The target is a DUF2203 domain-containing protein from a Chloroflexota bacterium.

Target sequence: MEPDARTFTREEAEALLPEIDRLLAEAQNLAERLRGTERQAQAEQSRARANGQVRPGAAPAVSDAERRAIGAQLSTLLERIHDMGVVLRDIRAGLIDFPSPREGRIVYLCWRRGEPFEIRWWHEIDAGFAGRRPL

Starting binder sequence: MSEYSDFEAERLTAEQFERILERYPELRSSEGIYESADGETYALAFENEDGETVRFLLRPAAEARDLLQ

Backbone model:
């Protein structure tokens, strides 16, 4: 953790959870849509090859503009989360960490979407979710 | 623990991003979206409103996989 990185008390982290929950819900939705457009493109390409109908200039199976728009929106949400000083560990699980001072060192306060809007867990920087301990 | 398999949902420098693309050439490239064949890993590079390129790596954390069940 860099010396200039933001740190959080338990109370400061808890205050952000409602906003983070909303941002994560949108990010999860965008990530899932992005995966769906990839599966569509693959399925349409496979059908076109099987039918022998692919010609120069054929319309793409899934719009590149649609994928780019989803990617750009997701990037905006990720940048906002990052700028709050929060570490997003896993978008699908909705897992985040807040850097926090504890006993003369920096640790992570740990929260996952679906838990109450309370910080109940912490772990050492190198321990991850599996190593989290109750506050 | 793992220093390198922990490229989770992180903001990357341009140098880090280049290393990801070089190390994992199988990632598909599509106008700022680089995606693994299984659809679980993405690298994103998009310009923000200030004209800066912002780069992220998204991948499932190994320890968090059980939470999706």
């Amino acid at each position: 953790m860099e010396p200039d990185a933001r740190t959080f008390t338990r109370e400061e982290a808890e205050a952000l959870l409602p906003e983070i929950d909303r941002l994560l819900a949108e990010a999860q939705n965008l990530a899932e849509r992005l995966r769906g457009t990839e599966r569509q493109a693959q399925a349409e390409q496979s059908r076109a090859r099987a039918n022998g109908q692919v010609r120069p200039g054929a319309a793409p199976a899934v719009s590149d503009a649609e994928r780019r728009a989803i990617g750009a929106q997701l990037s905006t949400l990720l940048e906002r989360i990052h700028d709050m000083g929060v570490v997003l560990r896993d978008i699908r699980a909705g897992l985040i960490d807040f850097p926090s001072p504890r006993e003369g060192r920096i640790v992570y306060l740990c929260w996952r979407r679906g838990e109450p809007f309370e910080i109940r867990w912490w772990h050492e920087i190198d321990a991850g979710f599996a190593g989290r301990r109750p506050l | 623990m793992s220093e390198y398999s922990d490229f989770e949902a992180e903001r990357l420098t341009a140098e880090q991003f280049e290393r990801i693309l070089e190390r994992y050439p199988e990632l598909r490239s599509s106008e700022g979206i680089y995606e693994s064949a299984d659809g679980e890993t993405y690298a994103l590079a998009f310009e923000n409103e200030d004209g800066e390129t912002v780069r992220f790596l998204l991948r499932p954390a190994a320890e968090a996989r059980d939470l999706l069940q």

All structures and outcomes described here are computed predictions, and none has been tested in an experiment.

Would Leu44Gln, Pro60His and Leu67Gln together be likely to compromise the binder's hold on the target? Yes, severely, in the prediction. The binder's Leu44 rests against the target's Leu74, Leu67 lies against Arg112 and Phe129, and Pro60 grazes Asp90. The variant cannot be placed reliably. Making both leucines polar plausibly costs hydrophobic contact, but no single substitution can be blamed. The starting design stays.

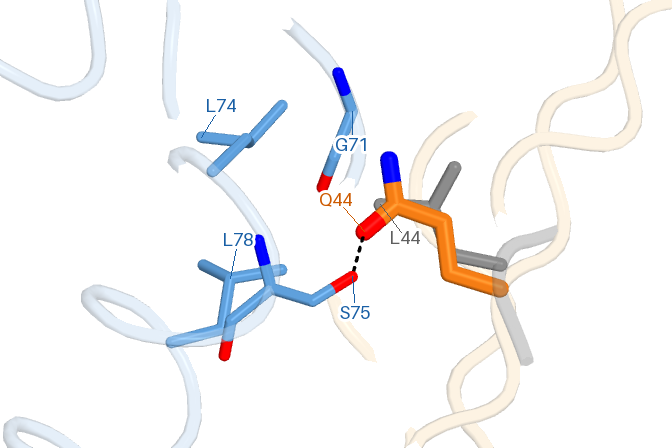
Leu44Gln near the target's Gly71, Leu74, Ser75 and Leu78, with the old side chain gray, the new one orange and target residues blue. Each close-up shows one of several predicted models, with close polar atoms joined by dashes; the text follows the consensus of the predictions, so the two can differ.

Does Ala9Met reduce predicted binding? Yes, sharply. Ala9, on the binder's first strand, touches the target's Leu88, and with methionine no dependable complex emerges. Both side chains are nonpolar, so the likely trouble is too little room for the longer one. Alanine is kept.

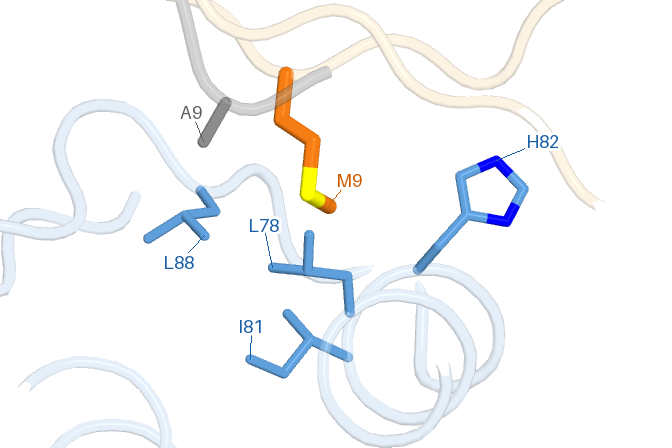
Ala9Met beside the target's Leu78, Ile81, His82 and Leu88.

Is modelled binding gained or reduced with Ile33Pro? Greatly reduced. Ile33, on the binder's third strand, nestles against the target's Leu34 and Arg67, while the proline variant finds no clear seat. Proline has less reach and lacks the backbone NH used in strand pairing, so both contact and fold may suffer. It is dropped.

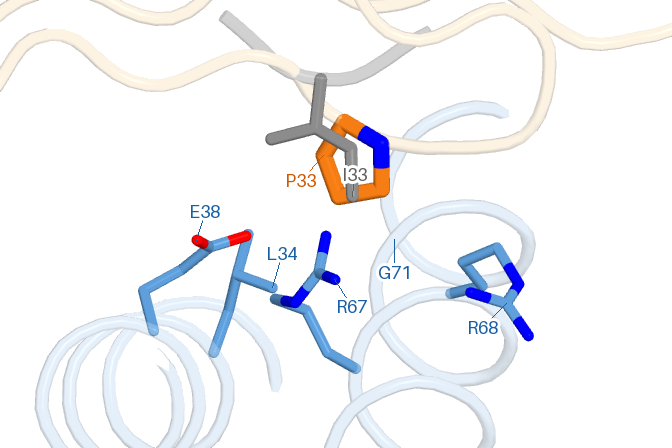
Ile33Pro among the target's Leu34, Glu38, Arg67, Arg68 and Gly71.

Is the target expected to be bound less tightly after Ile33Val? Yes, less tightly, though the loss is smaller than with proline, and placement is again uncertain. Valine suits a strand but is one carbon shorter, which suggests that isoleucine's full length matters for reaching the target's Leu34 and Arg67. Ile33 stays.

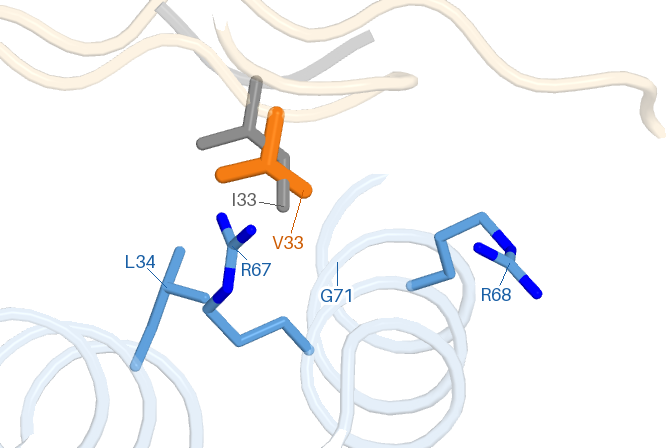
Ile33Val near the target's Leu34, Arg67, Arg68 and Gly71.

Would Ala61Leu be likely to loosen the hold? No, it is predicted to tighten. The backbone of the binder's loop residue Ala61 hydrogen-bonds to the target's Asp90, whereas leucine makes no lasting contact. Elsewhere, the binder's Leu44 gains the target's Ser75, Tyr42 loses Leu34 and Arg35, and Arg59 approaches the like-charged Arg92. These mixed changes do not explain the gain, but this becomes the best design so far.

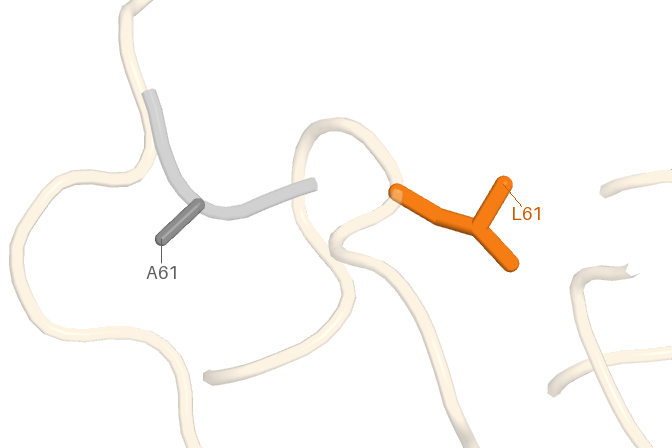
Ala61Leu, with the old binder laid onto the new pose and no target residue close enough to draw.

Do Asp6Pro, Phe7Leu and Phe56Trp together reduce computed binding? No, they increase it. Binder position 6 gives up a backbone hydrogen bond to the target's Arg89 and now only brushes it, as position 7 does before and after. On the fifth strand, Trp56 keeps phenylalanine's contacts with the target's Leu78 and Glu79, adds His82, and both touches and hydrogen-bonds to Ser75. A broader ring with an NH donor plausibly suits this partly polar helix face, though this step cannot apportion credit. All three carry forward.

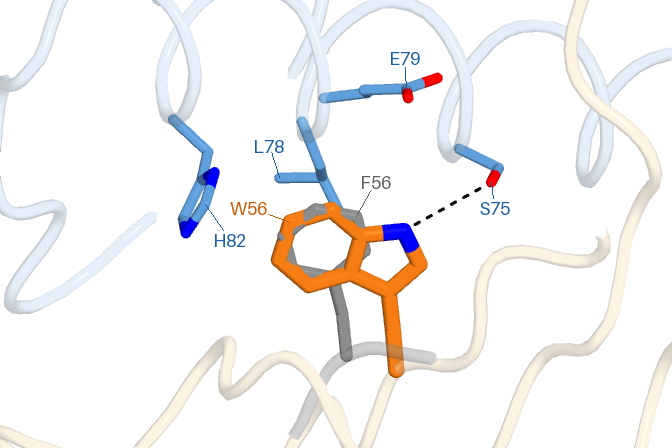
Phe56Trp with the target's Ser75, Leu78, Glu79 and His82.

Is predicted binding gained or reduced with Glu3Lys and Glu31Gln? Reduced. Binder position 3 stays clear of the target, and loop position 31 leans on the target's Arg68 either way. The binder's Glu8 even gains a salt bridge with Arg89. The contacts do not account for the loss, although removing negative charge may weaken attraction to an arginine-rich surface. Neither substitution is kept.

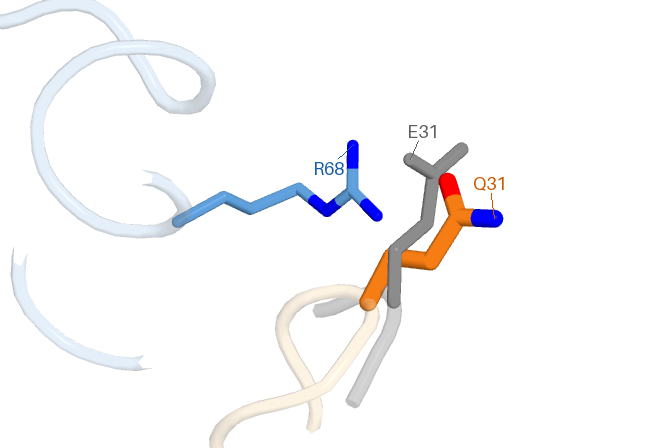
Glu31Gln beside the target's Arg68.

Will the modelled complex be less tight after Phe46Glu? Yes, far less tight. Phe46, on the binder's fourth strand, covers the target's Arg68, Gly71, Ala72 and Ser75, and with glutamate there is no trustworthy arrangement. The small glycine and alanine probably leave a flat patch that suits a ring and poorly accommodates a charge. Phe46 stays.

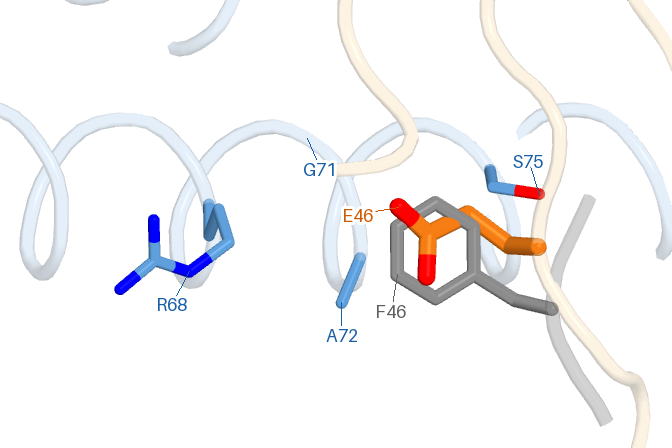
Phe46Glu against the target's Arg68, Gly71, Ala72 and Ser75.

Would Asn48Tyr be expected to compromise the hold? Yes, heavily. Asn48, on the same binder strand, hydrogen-bonds to the target's Glu79, while the tyrosine variant has no well-defined position on the target. The bulky ring may crowd a spot that fits a short amide. Asparagine is retained.

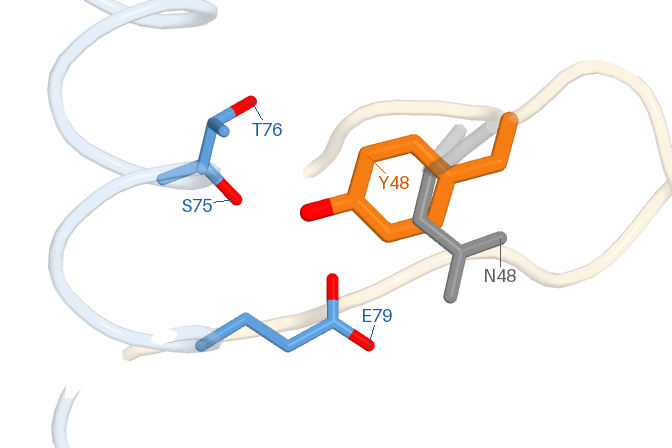
Asn48Tyr near the target's Ser75, Thr76 and Glu79, with the variant laid onto the earlier design's pose.

Do Met1Leu, Arg11Ala and Phe46Gln reduce predicted binding? Yes, by a wide margin, and no reliable complex forms. The binder's Met1 has no stable contact to lose, but Arg11 makes a salt bridge with the target's Glu79 and lies against His82. Alanine can supply neither the charge nor the reach, and glutamine removes the ring over the target's Gly71 and Ala72. Either loss could be responsible, and the set is discarded.

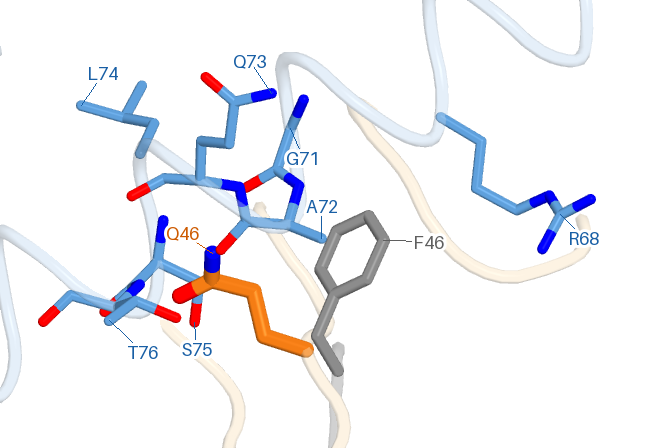
Phe46Gln near the target's Arg68, Gly71, Ala72 and Ser75, with the variant laid onto the earlier design's pose.

Is computed binding gained or reduced with Glu3Gln? Neither; it is about unchanged. Neither side chain engages the target from this binder loop. New links appear elsewhere, from the binder's Glu8, Ala9 and Ser30 to the target's Arg89, Leu88 and Arg67 respectively, without a clear benefit. The best design so far keeps Glu3.

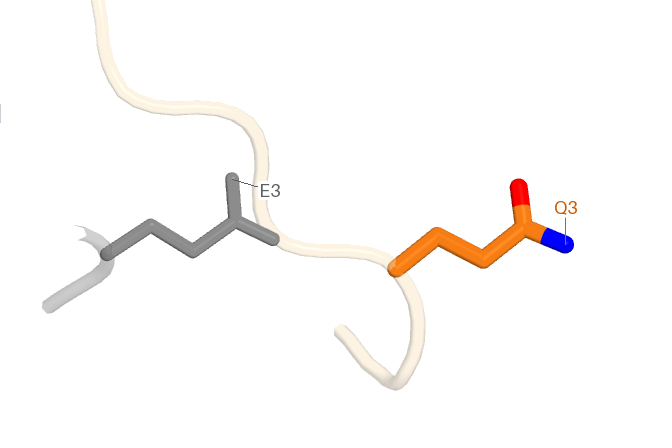
Glu3Gln, with the old binder laid onto the new pose and no target residue near enough to show.

Is the target predicted to be held less tightly after Pro60Phe? No, more tightly. Proline, on the binder's fifth strand, has no persistent contact at this stage, whereas phenylalanine reaches the target's Ala31 and Arg35. The binder shifts, and its Glu40 loses a salt bridge with Arg35. Laying a ring on alanine and arginine's long side chain probably outweighs that loss. Phe60 carries forward.

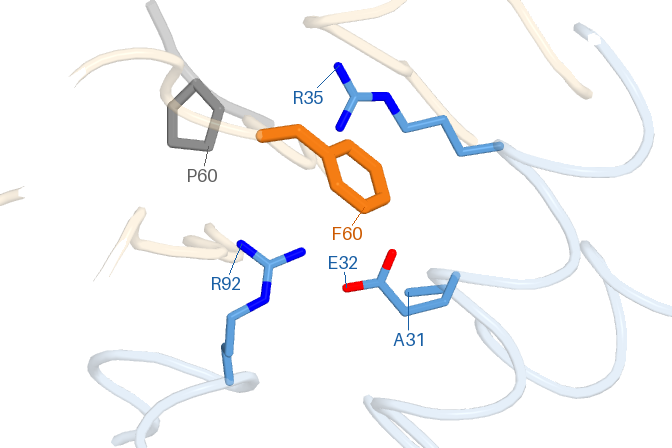
Pro60Phe near the target's Ala31, Glu32, Arg35 and Arg92, with the old binder laid onto the new pose.

Would Ala43Ile and Arg65Glu be likely to weaken the hold? No, the predicted hold strengthens. Neither binder position makes steady contact before or after, so the effect appears indirect. The binder's Tyr4 gains a hydrogen bond to the target's Asp90, Glu40 regains Arg35 and Leu44 meets Ser75, while Leu7 leaves Arg92. Isoleucine may steady the fourth strand, and glutamate may suit the target's many arginines, but their effects are not separated. Both are kept.

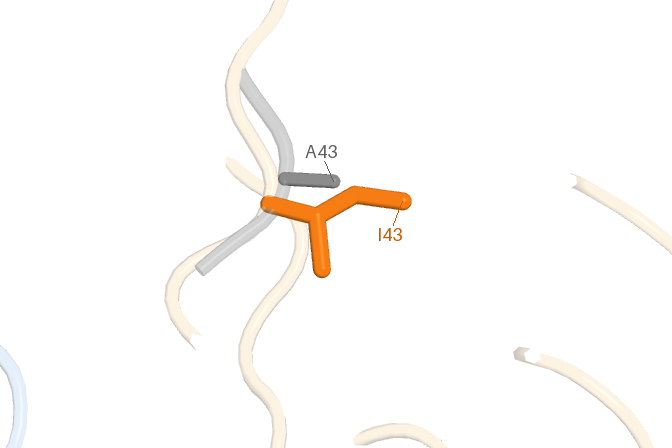
Ala43Ile, with no target residue close enough to draw.

Does Leu61Pro reduce modelled binding? Yes, it does. Leucine in this binder loop has no regular target partner, and proline only skims the target's Arg92. The binder's Glu40 loses its salt bridge with Arg35, which the backbone of Gly39 now hydrogen-bonds instead. Since leucine also outperforms alanine here, it may help by shaping the binder itself. It stays.

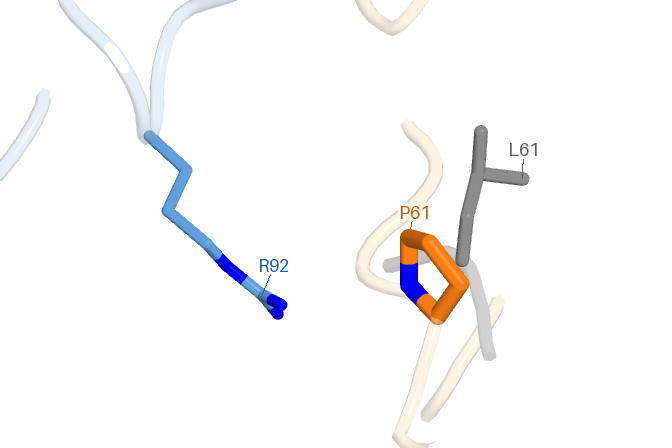
Leu61Pro beside the target's Arg92.

Is predicted binding gained or reduced when Thr41Ile accompanies Leu61Pro? Greatly reduced. Neither position engages the target, yet the binder's Ser5 and Leu7 lose their backbone hydrogen bonds to the target's Asp90, Ile91 and Arg92, while Ala9 gains contact with Leu88. The result is worse than with proline alone, suggesting that Thr41Ile, on the fourth strand, adds harm in this pairing, perhaps by unsettling the sheet's edge. Both are dropped.

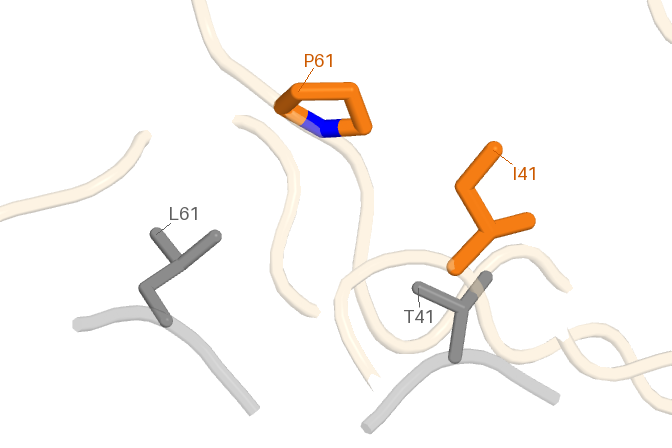
Thr41Ile and Leu61Pro, with no target residue near enough to show.

Is the target expected to be bound less tightly after Tyr4Phe, Glu31Gln and Tyr42His? Yes, less tightly. The binder's Tyr4 hydrogen-bonds to the target's Asp90 and lies over Arg92 and Ala93, and phenylalanine keeps none of this. Gln31 still touches Arg68. On the fourth strand, His42 trades tyrosine's contacts with the target's Leu34 and Arg35 for Glu38, perhaps because a smaller, more polar ring covers that patch poorly. The cause is not isolated, and none is kept.

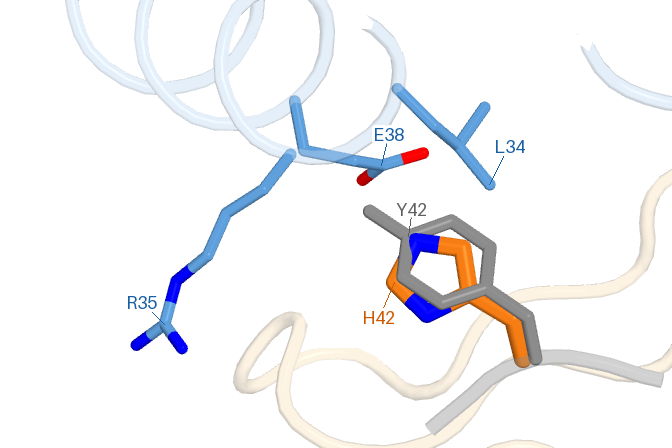
Tyr42His with the target's Leu34, Arg35 and Glu38.

Would Tyr4Phe alone be likely to compromise the hold? No, the predicted hold stays about the same. The contacts with the target's Asp90, Arg92 and Ala93 again disappear, while the binder's Leu7 picks up Arg92. Tyrosine's hydroxyl therefore seems dispensable, pointing to Glu31Gln, Tyr42His or the combination as the source of the previous step's loss. With nothing gained, Tyr4 remains.

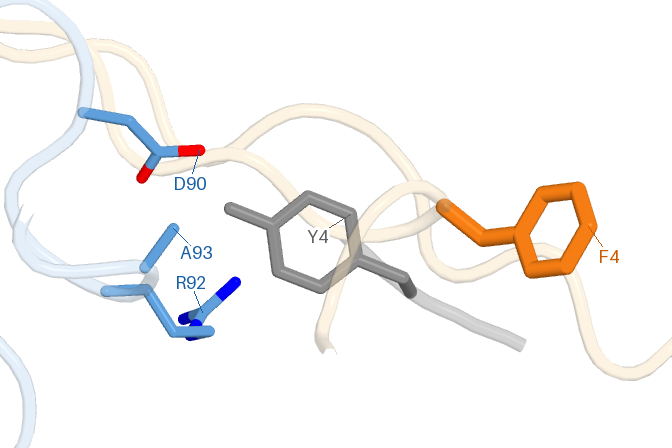
Tyr4Phe near the target's Asp90, Arg92 and Ala93.

Does Arg55Tyr reduce computed binding? No, it roughly holds. Neither side chain at this position on the binder's fifth strand settles against the target, and the binder's Tyr42 loses contact with Arg35 at little apparent cost. Arg55 is kept.

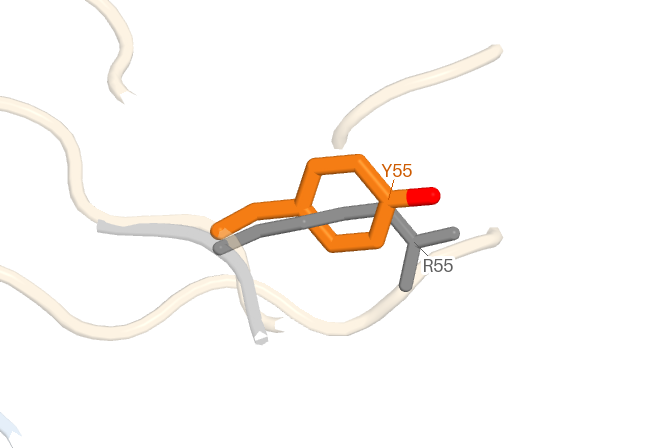
Arg55Tyr, with no target residue close enough to draw.

Which design is best overall? It is the one carrying Asp6Pro, Phe7Leu, Ala43Ile, Phe56Trp, Pro60Phe, Ala61Leu and Arg65Glu. It is predicted to bind far better than the start, and its interface is modelled with confidence.

Final binder sequence: MSEYSPLEAERLTAEQFERILERYPELRSSEGIYESADGETYILAFENEDGETVRWLLRFLAEAEDLLQ

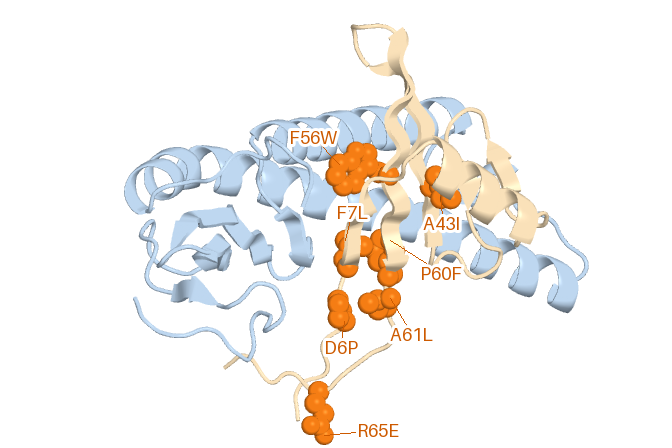
The whole final complex, with the target pale blue, the binder pale orange and side chains that differ from the start as orange spheres.

What does this target want from a binder? The predictions favor a sheet that lays nonpolar and aromatic side chains on the target's helices. That means phenylalanine at binder position 46 over Gly71 and Ala72, a full-length isoleucine at 33 against Arg67, phenylalanine at 60 on Ala31 and Arg35, and a small residue at 9 by Leu78 and Ile91. The best design also places Tyr42 on the target's Leu34 and Arg35, Leu44 on Leu74 and Ser75, and Trp56 across Leu78, Glu79 and His82, though none of these is tested alone.

Around that core, the favored design pairs the binder's Arg11 with the target's Glu79, Glu35 with Arg67, and Glu40 with Arg35 and Arg39, while the backbone of Ser5 and Leu7 hydrogen-bonds to the target's loop from Asp90 to Arg92. The predictions argue against bulk at binder positions 9 and 48, a shorter side chain at 33, a polar replacement at 46, and proline at 33 or 61.